**Scientist:** How does this starting design, a 67-residue minibinder, sit on its target, a DUF1059 domain-containing protein from Chloroflexota?

Target: MPTQYVRCNWMLSLALDENGDPCRYMAQAETADDVVADVSKHIQSVHGIDPADLQNNIRAVTKPIRTKPLGTRAPGEH

Starting design: SNNSMADRMIAFLKREYAKESAKLEAHIAKVKAKEEDEESDKELAQIQAYMATINTLVMMIKALKAQ

The two are predicted to dock like this:
Amino acid sequence: MPTQYVRCNWMLSLALDENGDPCRYMAQAETADDVVADVSKHIQSVHGIDPADLQNNIRAVTKPIRTKPLGTRAPGEH
Amino acid sequence: SNNSMADRMIAFLKREYAKESAKLEAHIAKVKAKEEDEESDKELAQIQAYMATINTLVMMIKALKAQ
């Protein structure tokens, strides 16, 4: 199973960091559940937005990390 | 039973939420199938557009329920 990830900016395109730049936070974990929990905590603690009603949407946009091996192949190389 | 206009508006907003969420899910399925970097910025903009609408619908539903 490849590592799963989501970026805060996918959910909150107008969210800014403390410098006024687009938020670059990325959550990574082995499961989508852990990714959703991670980014949800970030969204609430950093941006002050309640993530509760967005959980299903966050899960839907969570995707595997793309790998570009120079000698390492991705799992399930069909 | 006497606040049927608010209930009808909530039902409408929930239908719009379901439609937008379905569009997001369909788009994400296509993104996941490709796993490519080159198209990611355009595909990201579409994700962000769907999420902006979803966030607005959620906020409107919550506001109506809080009355």

**Colleague:** It uses two helices and the loop between them. The first helix lies along target Asn57, Ala60 and Val61, the loop reaches target Arg66, and the second helix runs from target Trp10 to Asp50. All structures and binding effects here are computed, not measured in a laboratory.

**Scientist:** Call the best design so far the parent. What does the binder mutation p.Ile54Leu do to it?

**Colleague:** Binder Ile54, on the second helix, rests against target Asn57. Computed binding goes down sharply. The mutant cannot be placed reliably on the target, so I can only infer that side-chain branching matters here.

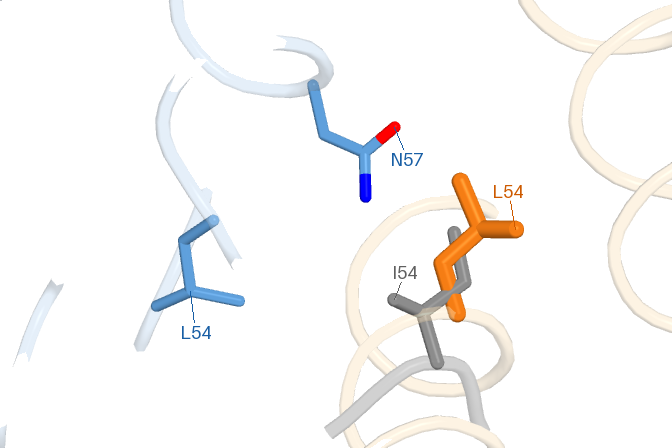
The p.Ile54Leu site with target Leu54 and Asn57, showing the old side chain in gray, the new in orange and target residues in blue. In every panel, a dashed line is a polar contact in that particular model; some don't hold up in repeat predictions, and the text doesn't count them.

**Scientist:** And p.Asn55Ile, next door?

**Colleague:** Binder Asn55 hydrogen-bonds to the backbone of target Met11. The predicted effect is strongly positive, and this mutant becomes the parent. Isoleucine settles against target Leu54, suggesting that a hydrophobic contact is worth more here than the hydrogen bond.

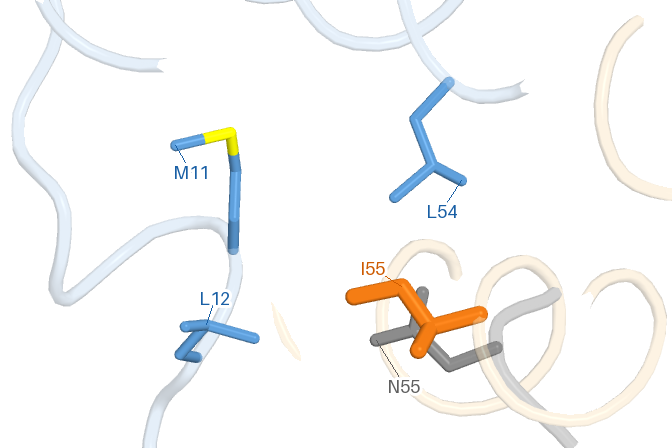
The p.Asn55Ile site with target Met11, Leu12 and Leu54.

**Scientist:** What about p.Glu25Gln, on the first helix?

**Colleague:** Binder Glu25 only grazes target Ala60. Computed binding goes down a long way. Glutamine brushes target Asn56 and Ala60, while binder Tyr17 and Met51 lose their packing on target Asn57 and Val61, respectively. The local contacts don't explain so large a drop.

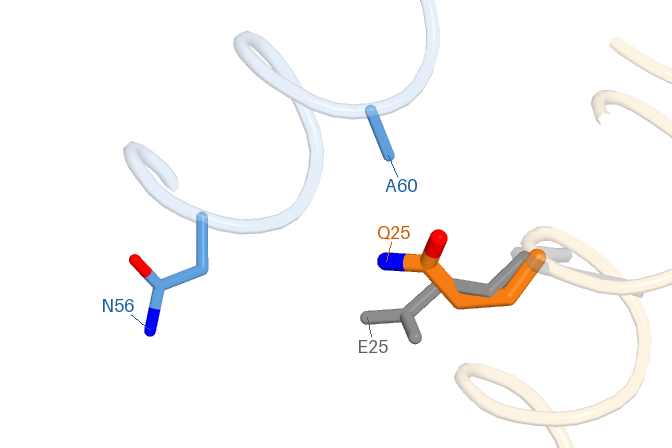
The p.Glu25Gln site with target Asn56 and Ala60.

**Scientist:** And a larger residue there, p.Glu25Trp?

**Colleague:** It replaces the same lightly engaged glutamate, and the predicted effect is strongly negative. Tryptophan lies against target Ala60, but binder Tyr17 again loses its packing on target Asn57. Both replacements remove a negative charge, which may help position this helix.

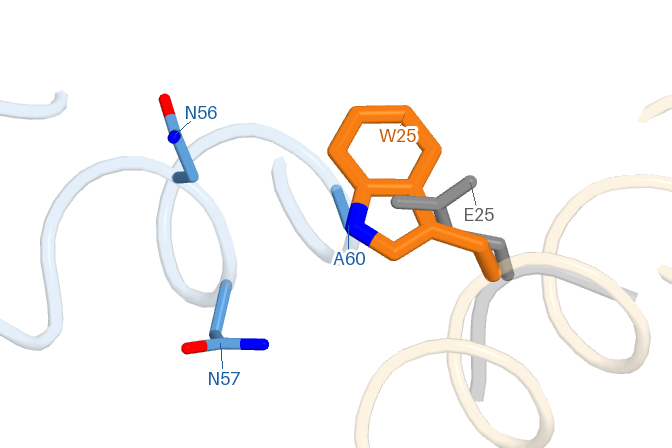
The p.Glu25Trp site with target Asn56, Asn57 and Ala60.

**Scientist:** In the loop, what does p.Asp37Glu do?

**Colleague:** Binder Asp37 leans on target Arg66 and hydrogen-bonds to its backbone. Computed binding is about level, so the parent stays. The longer glutamate forms a salt bridge with target Lys68 instead, apparently an even trade.

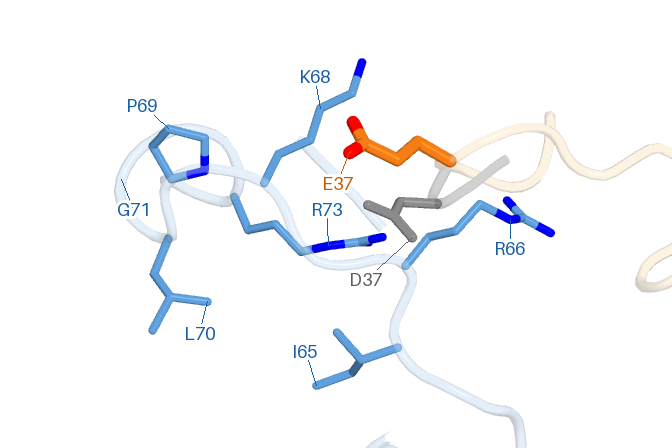
The p.Asp37Glu site with the target loop around Arg66 and Lys68.

**Scientist:** How about p.Ile47Val, on the second helix?

**Colleague:** In the parent, binder Ile47 just skims target Trp10 and Val61. The predicted effect is roughly neutral, and isoleucine stays. Valine skims the same pair, so the missing methyl group probably contributes little.

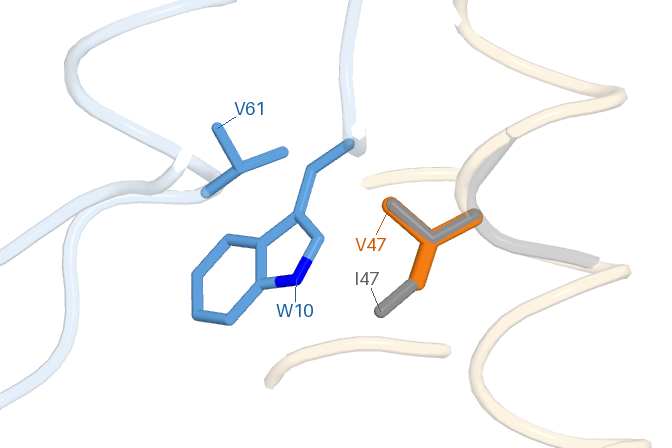
The p.Ile47Val site with target Trp10 and Val61.

**Scientist:** And p.Leu44Phe, a turn earlier?

**Colleague:** Binder Leu44 sits against target Trp10. Computed binding goes down. Phenylalanine meets the same tryptophan, so the contacts offer no clear cause, though a rigid ring may fit less comfortably.

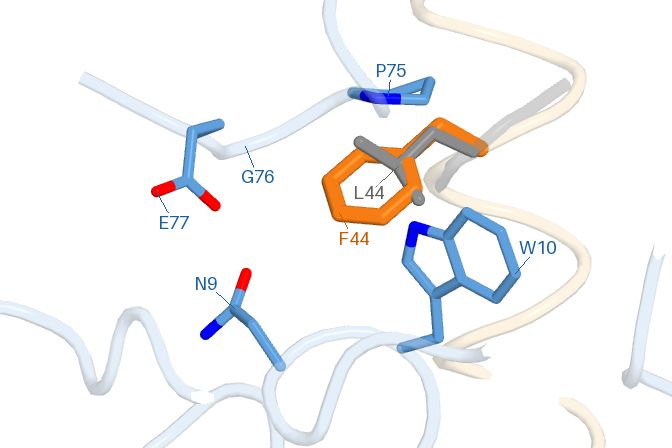
The p.Leu44Phe site with target residues including Asn9 and Trp10.

**Scientist:** What happens with p.Gln48Met?

**Colleague:** Binder Gln48, on the same helix, hydrogen-bonds to the backbone and side chain of target Asn9 and touches target Trp10 and Ser13. The predicted effect is negative. Methionine keeps those neighbours but lacks the amide that makes the hydrogen bonds, which likely explains the loss.

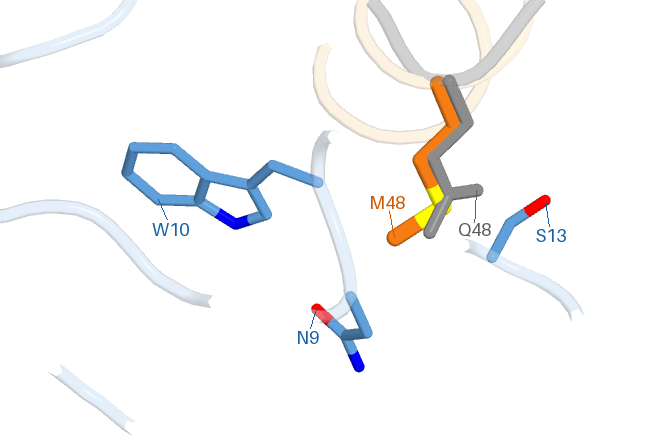
The p.Gln48Met site with target Asn9, Trp10 and Ser13.

**Scientist:** Near that helix's end, what about p.Lys62Arg?

**Colleague:** Binder Lys62 forms a salt bridge with target Asp50. Computed binding hardly moves, and lysine stays. Arginine pairs with both target Asp50 and Asp53, but some packing is lost elsewhere. Either positive side chain seems to suit this acidic patch.

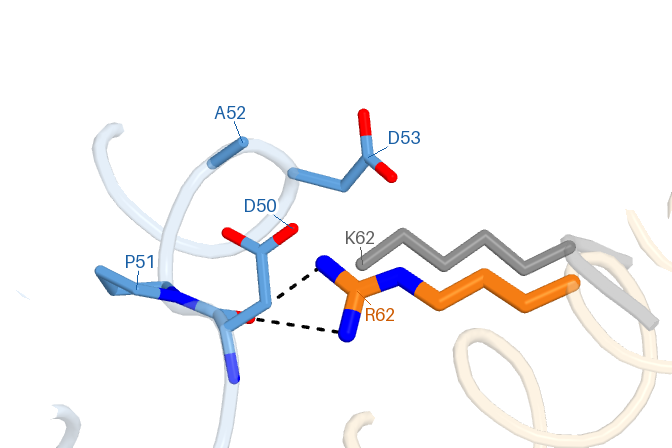
The p.Lys62Arg site with target Asp50 through Asp53.

**Scientist:** Back on the first helix, p.Ser21Ala?

**Colleague:** Binder Ser21 hydrogen-bonds to target Asn57. Here the predicted effect is negative. Alanine makes only faint contact with that asparagine, and the missing hydroxyl is the probable cost.

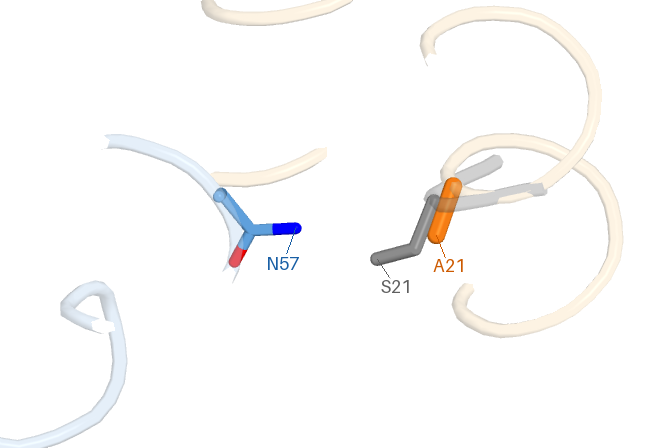
The p.Ser21Ala site with target Asn57.

**Scientist:** What does p.Glu39Pro do in the loop?

**Colleague:** Binder Glu39 makes a salt bridge with target Lys63. Computed binding goes up, and the mutation joins p.Asn55Ile in the parent. Proline rests on target Trp10, and binder Glu38 gains packing and a hydrogen bond with target Tyr5. The proline ring may both cover the tryptophan and steady the loop.

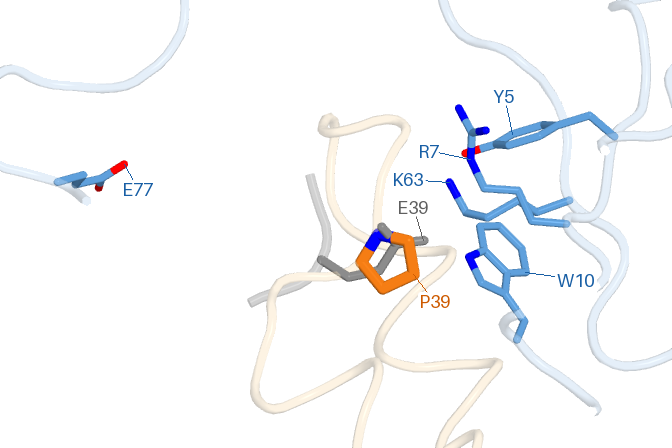
The p.Glu39Pro site with target residues including Tyr5, Trp10 and Lys63.

**Scientist:** How does that parent respond to p.Ile54Gln?

**Colleague:** Binder Ile54 still lies against target Asn57. The predicted effect is negative, and large. Glutamine hydrogen-bonds to that asparagine, which loses its packing with binder Tyr17 and its hydrogen bond with binder Ser21. The new polar partner may disrupt the existing arrangement.

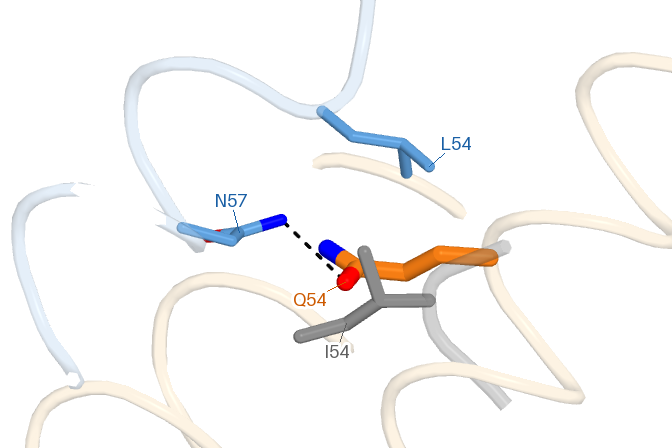
The p.Ile54Gln site with target Leu54 and Asn57.

**Scientist:** And p.Met51Ile?

**Colleague:** Binder Met51, midway along the second helix, spans target Met11 and Asn57. Computed binding goes down steeply. Isoleucine reaches only target Met11, and binder Tyr17 and Ser21 both lose their hydrogen bonds to target Asn57. Methionine's length and flexibility probably support that whole cluster.

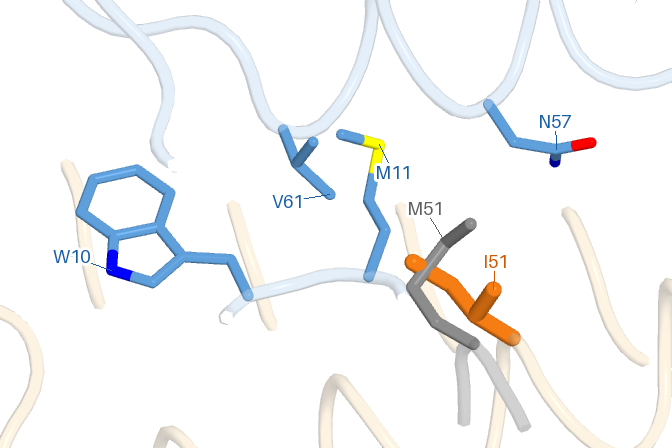
The p.Met51Ile site with target Trp10, Met11, Asn57 and Val61.

**Scientist:** What about the opposite swap on the first helix, p.Ile28Met?

**Colleague:** Binder Ile28 contacts target Val61. The predicted effect is positive, so this mutation is carried forward too. Methionine covers both target Ala60 and Val61, and binder Met51 regains contact with that valine. A longer, unbranched chain seems to fill this nonpolar patch better.

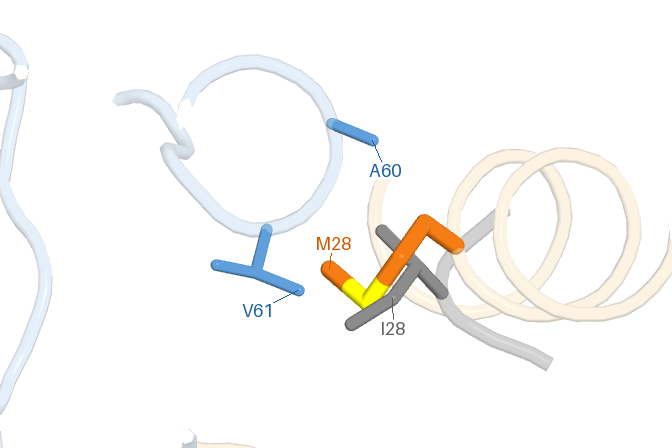
The p.Ile28Met site with target Ala60 and Val61.

**Scientist:** How does p.Ser21Lys fare?

**Colleague:** Binder Ser21 still has its hydrogen bond to target Asn57. Computed binding goes down by a wide margin. Lysine merely brushes target Asn56 and Asn57, while binder Leu24 and Met28 lose contact with target Asn57 and Ala60, respectively. Like alanine it forfeits the bond, and its bulk may also displace the helix.

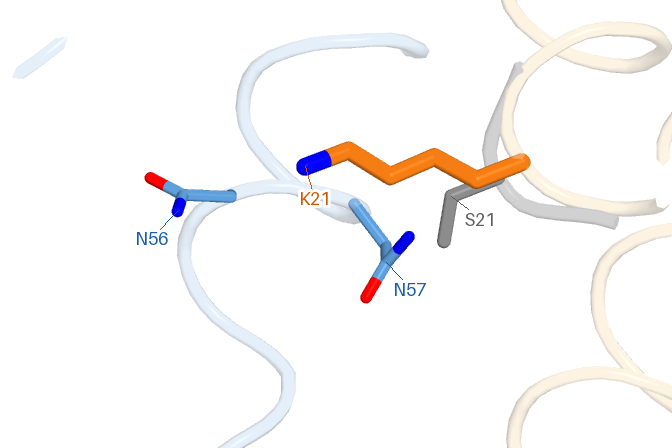
The p.Ser21Lys site with target Asn56 and Asn57.

**Scientist:** And p.Asp37Ala, in the loop?

**Colleague:** Binder Asp37 now hydrogen-bonds through its backbone to target Tyr5 and Lys63. It also touches target Ile65 and hydrogen-bonds with target Arg66 and Thr67. The predicted effect is about neutral, leaving the parent unchanged. Alanine keeps only the bond to target Tyr5, but binder Leu24 and Pro39 gain packing on target Ala60 and Lys63, respectively, which may compensate.

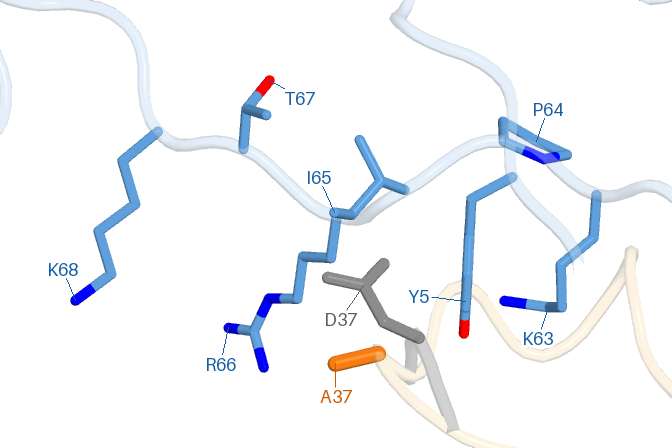
The p.Asp37Ala site with target Tyr5 and Lys63 through Lys68.

**Scientist:** What does p.Ile54Thr do?

**Colleague:** Binder Ile54 again starts against target Asn57. Computed binding goes down heavily. Threonine hydrogen-bonds to that asparagine, which loses its bond to binder Ser21 and its packing with binder Tyr17 and Leu24. Threonine branches like isoleucine and leucine is similarly nonpolar, yet they fare badly, as glutamine does, so the position appears to need both properties.

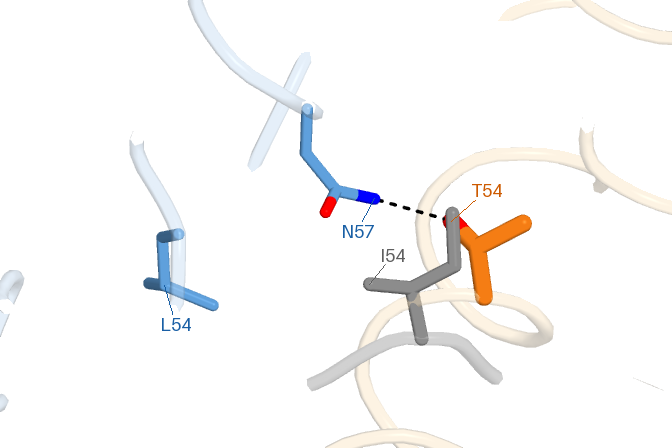
The p.Ile54Thr site with target Leu54 and Asn57.

**Scientist:** Which design comes out best overall?

**Colleague:** The one carrying p.Ile28Met, p.Glu39Pro and p.Asn55Ile. Its predicted binding is far better than the starting design's, and its interface is modelled with confidence.

Final design: SNNSMADRMIAFLKREYAKESAKLEAHMAKVKAKEEDEPSDKELAQIQAYMATIITLVMMIKALKAQ

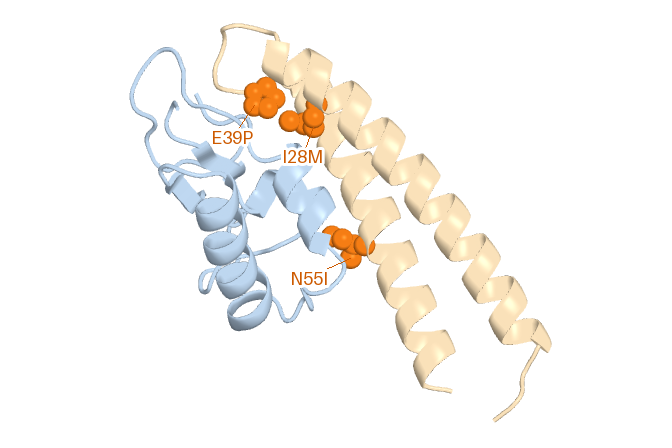
The whole final complex, with the target pale blue, the binder pale orange and side chains that differ from the start as orange spheres.

**Scientist:** So what does this target want from a binder?

**Colleague:** The predictions favor a closely fitted cluster around target Asn57. The binder supplies a small hydrogen-bonding serine at 21, a flexible methionine at 51 and isoleucine at 54. Binder Tyr17 belongs to that cluster too, though no mutant tests it directly.

Around it, they favor nonpolar binder side chains: Ile55 on target Leu54, Met28 on target Ala60 and Val61, and Pro39 and Leu44 on target Trp10. They also prefer binder Gln48, whose amide bonds to target Asn9, and binder Glu25, despite its slight contact. There is more freedom at binder position 37, while 47 accepts isoleucine or valine and 62 accepts lysine or arginine.

In the binder, the predictions argue against leucine or polar residues at 54, isoleucine at 51, alanine or lysine at 21, glutamine or tryptophan at 25, phenylalanine at 44 and methionine at 48. Above all, they favor preserving the contacts around target Asn57 over adding a hydrogen bond that disturbs them.